Side-Chain Choices in a Nanobody Against the Sulfur Reduction Protein DsrE

A single glutamate stands out in this site: it carries a negative charge on a helix, yet its neighbours include isoleucine, leucine and two methionines. A binder has to satisfy that charge and cover the greasy surface around it. The target is the sulfur reduction protein DsrE, and the binder is a nanobody, a small single-domain antibody. Both are numbered sequentially along the chains shown.

Target sequence: MKITIIVNDAPYGSERAYNALRLADVLLTMEEDAEISVFLLGDAVLCAKKGQNTPQGYYNIEKMLLPILRRGMVMCCQTCIEARGLTKEDLIEGCRVAKLGELGILVLESDKVITF
Starting nanobody: QVQLAETGGGLVQPGGARTLSCAASESIRRMISVGWYRQAPGKPRELVAEIAFGDDIKYGDSLKGRFTISRDNAANTVNLQMNNLAPEDTALYYCNAKALRSNRYYDYWGQGTQVTVSS

Backbone model:
């Protein structure tokens, strides 16, 4: 089963990105053959930025991406990172920089598409 | 697996023209990009031309102005019009398709078609 999760919200401003990544991890754990893709749009591209240092007691979105990067795919919208002054070198290793055409392919091939 | 079949190669005179065609076994509309590469003996494979989503076209640095790439979605082909051919254009020309499938990026290649430019 192929599932694409689209994330629109910035990390730490709401729990939407947090819950999206929690769901992705749960799905990977529940279904060993699941193909999980997380596509980061708009402010959500900041989820993949290196060097996130959260206060004690807060979750860390960068660390939550690690199991997803190992077992699934994490993509950042190219125009979205450029608009925010980011380059590939600013992103956690394993994150792919992708164009909207690649999201279109994911949507067409997925059994489910979930937006946060 | 995407299968790519090149046609249109052969012997051509200097200054001549030739059109290469690549037929794909799957819809080229769903590819990240489709295009042409070439390899002359003893040289690395180099980009000739490619078309990505939104008709975003790139040409190899040494080929500008003489070659035109197009795609025919109805025929499911990618075509390379080559004009003013010279001996340095002699090479094996490969069709290429780049795809995203099952969380993986794939490069698919044809077997190649030889273009030989000689007097």
């Amino acid at each position: 089963m192929k599932i694409t999760i689209i994330v629109n919200d910035a990390p730490y401003g709401s729990e939407r990105a947090y819950n999206a990544l929690r769901l992705a991890d749960v799905l990977l754990t529940m279904e060993e053959d699941a193909e999980i893709s997380v596509f980061l749009l708009g402010d959500a591209v900041l989820c993949a930025k290196k060097g996130q240092n959260t206060p004690q007691g807060y979750y860390n979105i960068e660390k939550m991406l690690l199991p997803i990067l190992r077992r699934g795919m994490v993509m950042c919208c190219q125009t979205c990172i450029e608009a925010r002054g980011l380059t590939k070198e600013d992103l956690i290793e394993g994150c792919r920089v992708a164009k909207l055409g690649e999201l279109g392919i994911l949507v067409l091939e997925s059994d489910k598409v979930i937006t946060f | 697996q995407v299968q790519l079949a090149e046609t249109g190669g052969g012997l051509v005179q200097p200054g001549g023209a030739r059109t290469l065609s690549c037929a794909a076994s799957e819809s080229i509309r769903r590819m990240i990009s489709v295009g042409w590469y070439r390899q002359a003996p003893g040289k690395p494979r180099e980009l000739v031309a490619e078309i990505a989503f939104g008709d975003d076209i790139k040409y190899g640095d040494s080929l500008k102005g003489r070659f035109t790439i197009s795609r025919d979605n109805a025929a499911n082909t990618v075509n390379l019009q080559m004009n003013n051919l010279a001996p340095e254009d002699t090479a094996l020309y490969y069709c290429n398709a780049k795809a995203l499938r099952s969380n993986r990026y794939y490069d698919y290649w044809g077997q190649g078609t030889q273009v030989t430019v000689s007097s």

The glutamate is the target's E102. In the starting model it met three binder residues: I32 in the first binding loop (CDR1), and L100 and Y105 in the third (CDR3). L100 also covered the target's M73, M75, I105 and L106. Binder N103 hydrogen-bonded to the target's K2 and S37 and to the backbone of I36. In the second loop (CDR2), F53 lay against the target's G101 and I105, while D56 formed a salt bridge with K99.

Every structure and every outcome below was computed, not measured; the effects are plausible forecasts that no experiment has checked. Each step started from the baseline, the best design so far, and a variant replaced it only if predicted to bind better.

Step 1 combined three mutations: R to W at position 30, R to Y at position 101 and N to L at position 103. R30 and R101 made only slight contact with the target's I105 and E109, whereas N103 held the hydrogen bonds described above and packed on M73. Computed for the trio: much weaker binding to the target. The baseline stayed. The model found no dependable placement for the variant, so there were no new contacts to read. One likely factor is size, since leucine is bulkier than asparagine at a closely packed position.

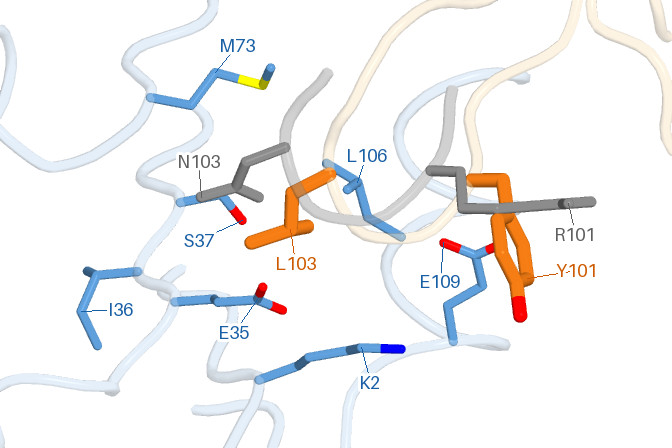
N to L at position 103 and R to Y at position 101, near target residues K2, E35, I36, S37, M73, L106 and E109; old side chains are gray, new ones orange and target residues blue. Throughout, dashed lines are the polar contacts of just the one model drawn; some don't hold up in repeat predictions, and the text doesn't count them.

Step 2 paired I to V at position 32 with S to G at position 102. I32 packed on the target's E102, and S102 lightly touched E35 and E109. When both mutations were introduced into the baseline, binding was predicted to improve, and the pair was carried forward. V32 kept its contact with E102, and G102 now lay near K2, E35, S37, L106 and E109. N103 gained packing on E35 but lost its hydrogen bonds to K2 and S37. Smaller side chains may have eased the fit, though the contacts alone do not settle it.

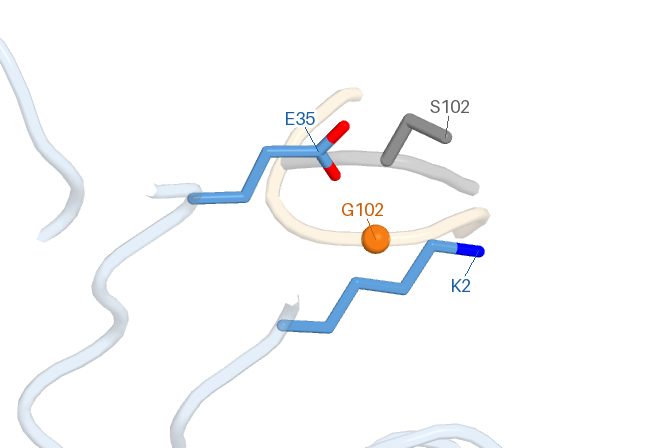
S to G at position 102, with target residues K2 and E35.

Step 3 tested V to Y at position 32 and N to L at position 103. V32 packed on the target's E102, and N103 on E35 and M73. Carrying both mutations, the modelled complex appeared far less stable than the baseline, which was kept. No trustworthy pose emerged. Both new side chains were larger than the ones they replaced, so crowding is a reasonable inference.

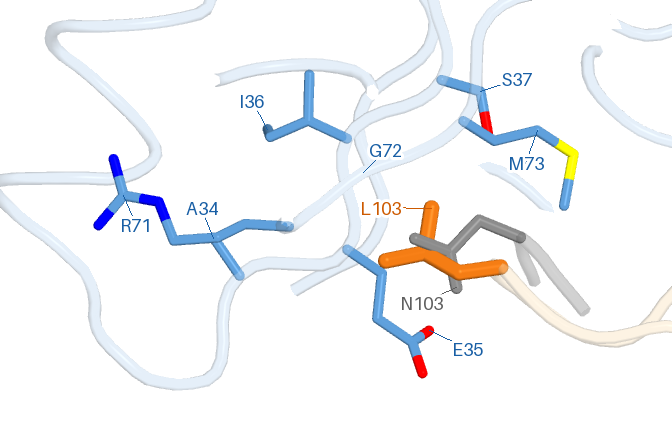
N to L at position 103, with target residues A34, E35, I36, S37, R71, G72 and M73.

Step 4 made G to E at position 102 and Y to S at position 105. G102 skimmed several target residues, among them E35 and E109. Y105 packed on M73, R96 and E102 and hydrogen-bonded to E102. The variant was set against the baseline, and its predicted binding was found to be greatly inferior; the baseline stood. The model could not place it reliably. Serine has no aromatic ring with which to replace tyrosine's broad packing, which probably contributed.

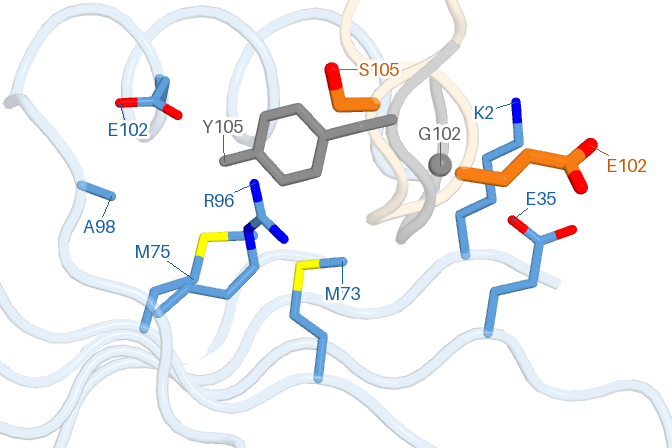
Y to S at position 105 and G to E at position 102, laid onto the earlier design's pose, with target residues K2, E35, M73, M75, R96, A98 and E102.

Step 5 brought together F to V at position 53, L to F at position 100 and R to K at position 104. F53 packed on the target's G101, E102 and I105, and its backbone hydrogen-bonded to K99. L100 packed on M75, E102, I105 and L106, and R104 lightly touched M73. The model's verdict was strongly destabilizing for binding, and the baseline was retained. The pose was too uncertain to interpret. Phenylalanine's rigid ring may have suited the space filled by leucine poorly, but the three changes were not separated.

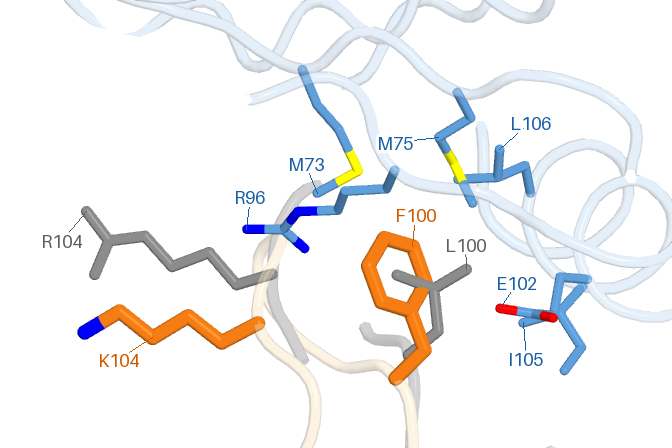
L to F at position 100 and R to K at position 104, with target residues M73, M75, R96, E102, I105 and L106.

Step 6 changed R to M at position 30 and L to Y at position 100. R30 lightly touched the target's I105 and L108; L100 packed on M75, E102, I105 and L106. Upon these mutations, the complex was predicted to form far less readily, so the baseline did not change. Again no firm binding arrangement was found. Tyrosine would have put a larger, more polar side chain where leucine met mostly greasy residues, a possible cause.

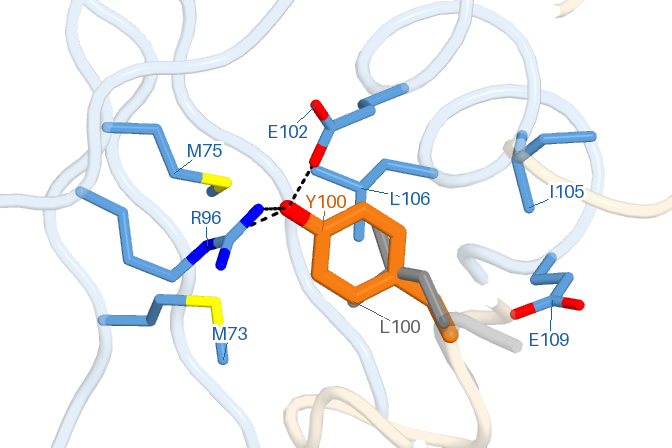
L to Y at position 100, with target residues M73, M75, R96, E102, I105, L106 and E109.

Step 7 introduced V to K at position 32 and D to F at position 56. V32 packed on the target's E102, and D56 formed the salt bridge with K99. Computed for the pair: much weaker binding to the target. The baseline remained in place. The model offered no clear pose. Phenylalanine carries no charge to pair with K99, which probably counted against the variant.

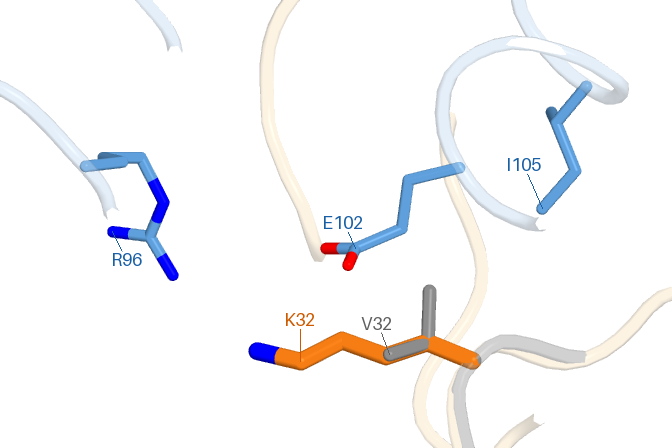
V to K at position 32, laid onto the earlier design's pose, with target residues R96, E102 and I105.

Step 8 joined F to Y at position 53 with D to N at position 56. F53 packed on the target's G101, E102 and I105 and made a backbone hydrogen bond to K99, the same lysine that D56 held by a salt bridge. When the two were introduced into the baseline, binding was predicted to weaken, and they were dropped. Y53 packed only on G101, and N56 made slight contact with K99. V32 gained packing on I105 while L100 lost it. Neutral asparagine could not keep the salt bridge, a likely part of the loss.

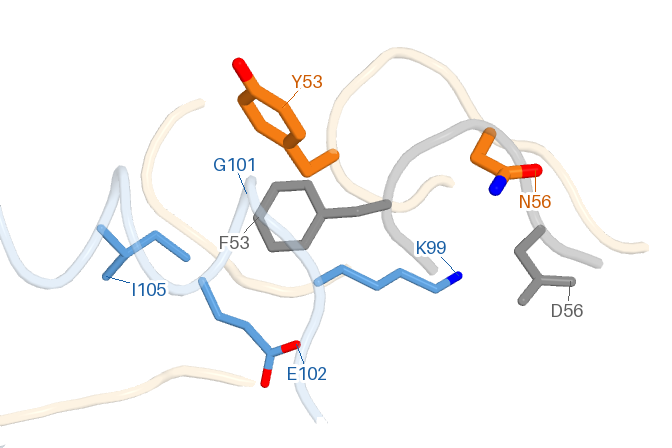
F to Y at position 53 and D to N at position 56, with target residues K99, G101, E102 and I105.

Step 9 set D to N at position 56 beside G to L at position 102. D56 held the target's K99 through its charge, and G102 lay lightly against K2, E35, S37, L106 and E109. Carrying both, the modelled complex appeared far less stable than the baseline, which was kept. Its geometry could not be resolved with confidence. Leucine's bulk, where glycine has no side chain, may have added to the lost charge pair.

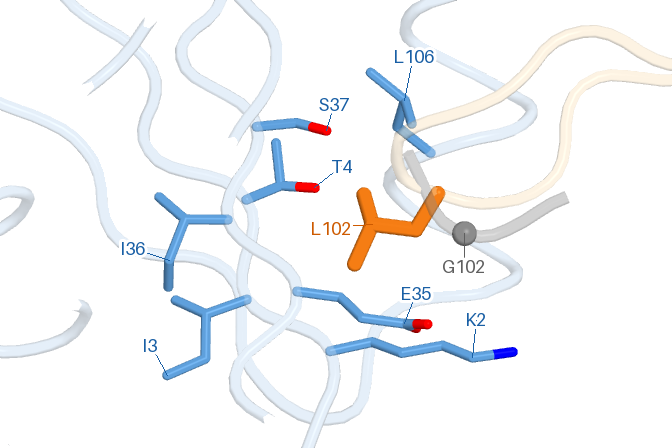
G to L at position 102, with target residues K2, I3, T4, E35, I36, S37 and L106.

Step 10 kept D to N at position 56 but paired it with R to Y at position 101. D56 again supplied the salt bridge to the target's K99, and R101 made slight contact with E109. The variant was set against the baseline, and its predicted binding was found to be inferior, so the baseline stayed. The model gave no secure pose. Loss of the negative charge opposite K99 is a sensible explanation, though not an isolated one.

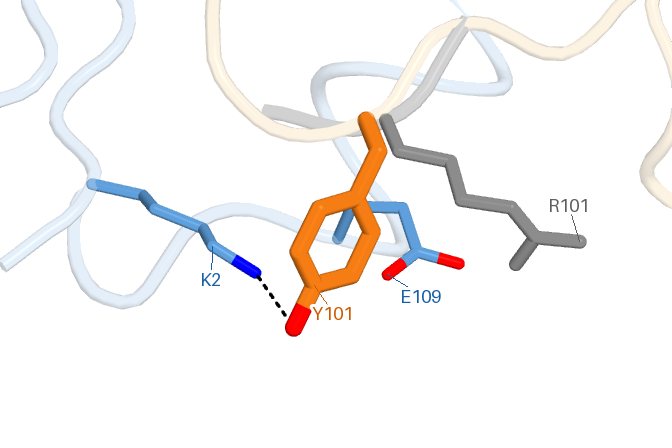
R to Y at position 101, with target residues K2 and E109.

Step 11 combined F to Y at position 53, G to M at position 102 and Y to E at position 105. F53 covered the target's G101, E102 and I105; G102 lay lightly among K2, E35, S37, L106 and E109; Y105 packed on M73, R96 and E102 and hydrogen-bonded to E102. The model judged the trio strongly destabilizing for binding, and the baseline was retained. No usable pose was available. Glutamate lacks tyrosine's ring and would have set a second negative charge near E102, a probable handicap.

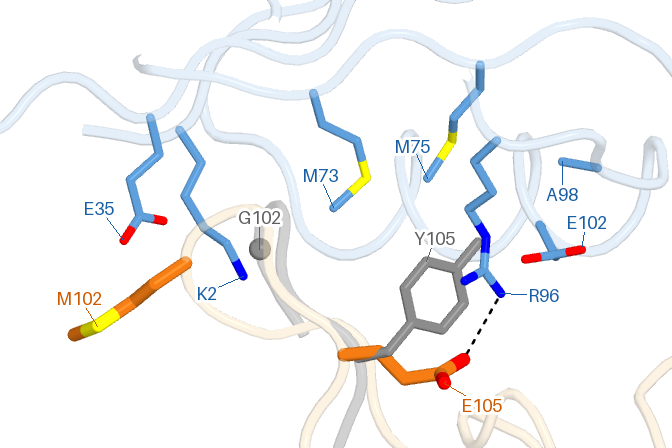
Y to E at position 105 and G to M at position 102, with target residues K2, E35, M73, M75, R96, A98 and E102.

Step 12 made V to I at position 32, F to I at position 53 and G to K at position 102. V32 touched the target's E102, F53 packed on G101, E102 and I105, and G102 lay close to K2 and E35, among others. Upon these mutations, the complex was predicted to form far less readily, leaving the baseline unchanged. The variant's position on the target remained unclear. Lysine's long side chain in place of glycine is a likely source of crowding.

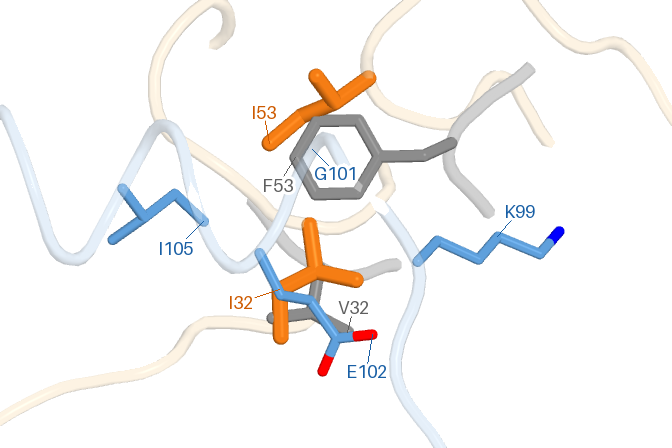
F to I at position 53 and V to I at position 32, with target residues K99, G101, E102 and I105.

Step 13 tried R to K at position 30 and F to V at position 53. R30 lightly touched the target's I105 and L108; F53 packed on G101, E102 and I105, with its backbone hydrogen-bonded to K99. Computed for the pair: essentially unaltered binding to the target. The baseline was kept. K30 still touched I105 slightly, V53 packed on G101, and L100 lost its packing on I105. Lysine preserved the positive charge and valine the greasy character, which may explain why so little changed.

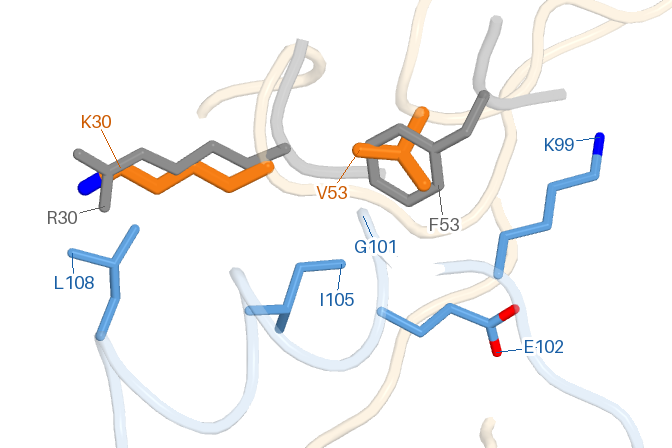
F to V at position 53 and R to K at position 30, with target residues K99, G101, E102, I105 and L108.

Step 14 changed R to N at position 101 and N to S at position 103. R101 had slight contact with the target's E109, and N103 packed on E35 and M73. When both were introduced into the baseline, predicted binding was left about the same, and the baseline stayed. N101 hydrogen-bonded to K2, S103 kept only E35, and the backbone of G102 gained a hydrogen bond to S37. The new polar contacts may have offset the lost packing.

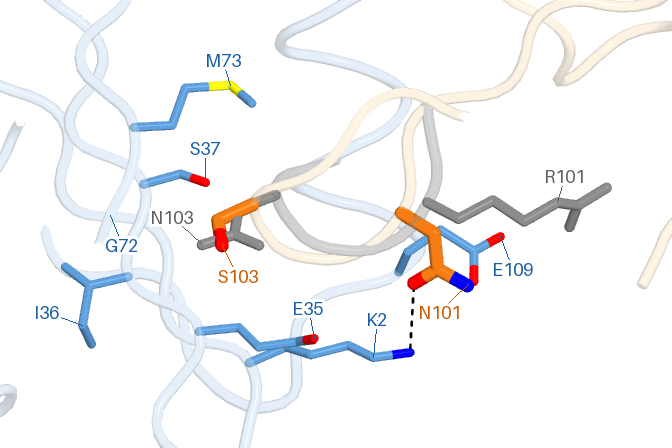
N to S at position 103 and R to N at position 101, with target residues K2, E35, I36, S37, G72, M73 and E109.

Step 15 put F to V at position 53 together with N to P at position 103. F53 packed on the target's G101, E102 and I105 and made its backbone hydrogen bond to K99; N103 packed on E35 and M73. Carrying both, the modelled complex appeared more stable than the baseline, and the pair was carried forward. V53 kept G101 and I105, while P103 packed on E35, I36, G72 and M73. The backbone of G102 gained a hydrogen bond to E109, and L100 lost I105. Proline's wider packing may have helped, but the pair was not split.

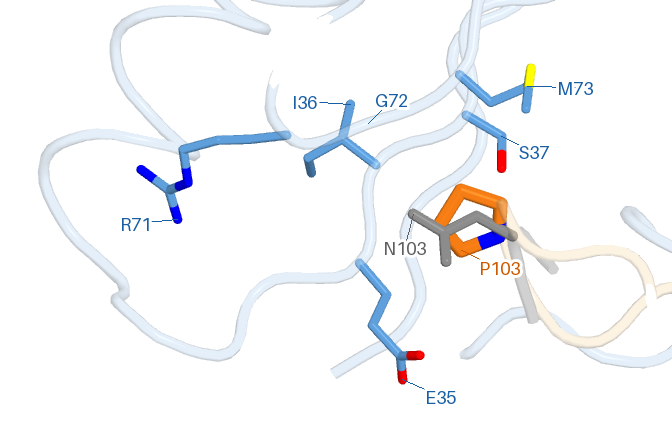
N to P at position 103, with target residues E35, I36, S37, R71, G72 and M73.

Step 16 tested G to S at position 102 and R to K at position 104. The backbone of G102 hydrogen-bonded to the target's E109, and the side chain of R104 to the backbone of R71 and G72. The variant was set against the baseline, and its predicted binding was found to be inferior; both mutations were dropped. S102 hydrogen-bonded to S37, but K104 only lightly touched M73. L100 exchanged packing on M75 for M73, and Y105 gained M73. Lysine kept arginine's charge but not its hydrogen bonds, a likely cost.

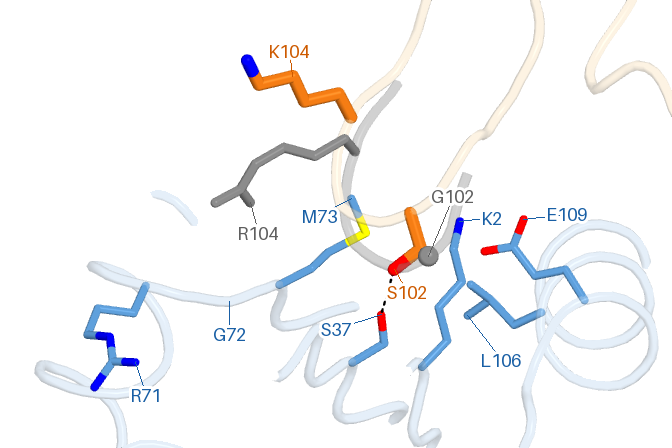
G to S at position 102 and R to K at position 104, with target residues K2, S37, R71, G72, M73, L106 and E109.

Step 17 joined R to K at position 30, G to E at position 54 and D to E at position 56. R30 packed on the target's L108, G54 had no steady contact, and D56 held K99 by its salt bridge. The model's verdict was close to neutral for binding, so the baseline stayed. K30 touched I105 slightly, E54 packed on G101 and hydrogen-bonded to its backbone, and E56 kept the salt bridge. Glutamate and aspartate share a negative charge, which fits the small effect at position 56.

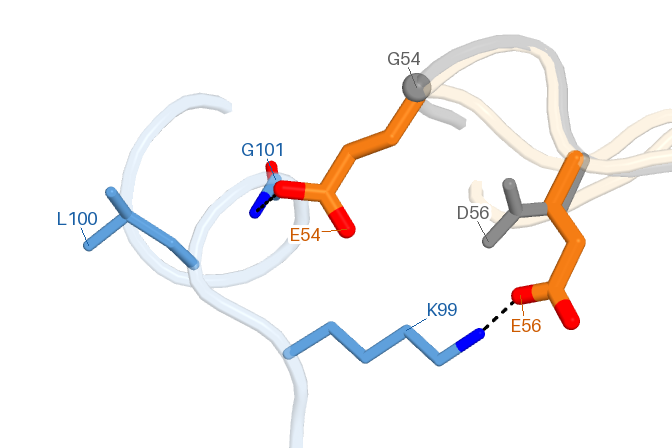
G to E at position 54 and D to E at position 56, with target residues K99, L100 and G101.

Step 18 made A to G at position 52, G to E at position 54 and K to E at position 98. None of the three original residues had a steady contact with the target. Upon these mutations, the complex was predicted to form more readily, and all three were carried forward. E54 packed on the target's K99 and G101 and hydrogen-bonded to the backbone of L100 and G101. E98 formed a salt bridge with R96, G52 still touched nothing steadily, and Y105 lost its packing on E102. The added charge pair and hydrogen bonds plausibly helped, but their shares are unknown.

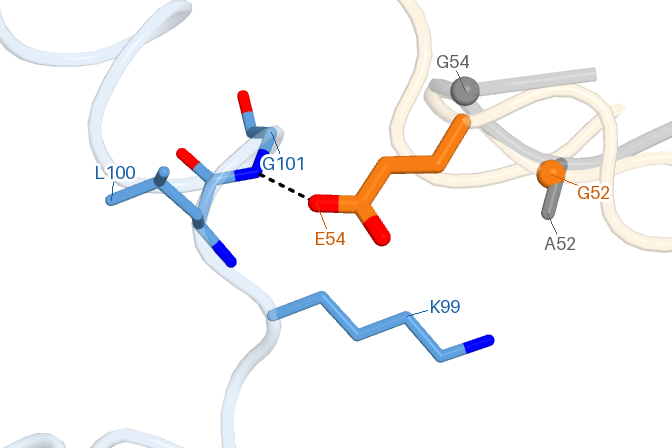
G to E at position 54 and A to G at position 52, with target residues K99, L100 and G101.

The best design overall was the one from step 18, predicted to bind far better than the starting nanobody.

Best design: QVQLAETGGGLVQPGGARTLSCAASESIRRMVSVGWYRQAPGKPRELVAEIGVEDDIKYGDSLKGRFTISRDNAANTVNLQMNNLAPEDTALYYCNAEALRGPRYYDYWGQGTQVTVSS

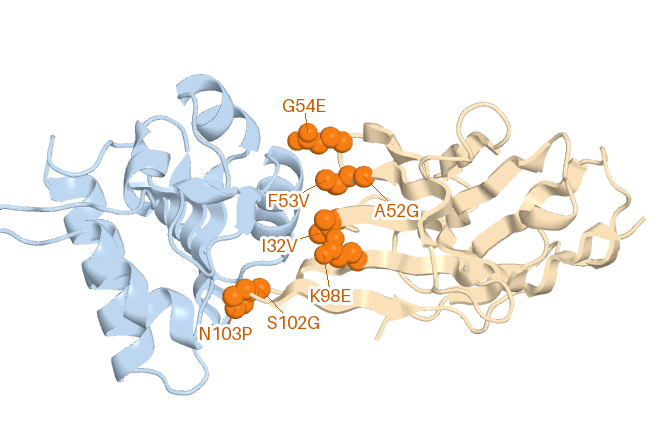
The whole final complex, with the target pale blue, the binder pale orange and the side chains that differ from the start shown as orange spheres.

For this target, the predictions favor a negative charge at binder position 56, facing the target's K99. Aspartate and glutamate both kept that salt bridge, while every variant with asparagine or phenylalanine there was predicted to be worse, always alongside another change. Glutamates at 54 and 98 are promising partners for the backbone of L100 and G101 and for R96, although the gain came with both together, and glutamate at 54 had accompanied a neutral result before.

In CDR3, the predictions favor leucine at 100 against the target's M75, E102 and L106, and tyrosine at 105 for M73, M75, R96 and E102. Glycine fits best at 102; serine, the larger greasy residues and both charged residues tried there all came in losing combinations. Proline at 103 appeared in a winning pair, serine in a neutral one and leucine only in poor ones, so a compact residue seems wise. Arginine at 104 is worth keeping for its hydrogen bond to the target's backbone.

Valine serves at 32 beside E102 and at 53 beside G101 and I105, while tyrosine did poorly at both. At 30, lysine was tolerated in place of arginine, but tryptophan and methionine appeared only in failures. The things to avoid are bulk at 102 and 103, aromatic rings at 100 and loss of the charge at 56. Since nearly every lesson rests on mutations made together, each is best treated as a guide to test one change at a time.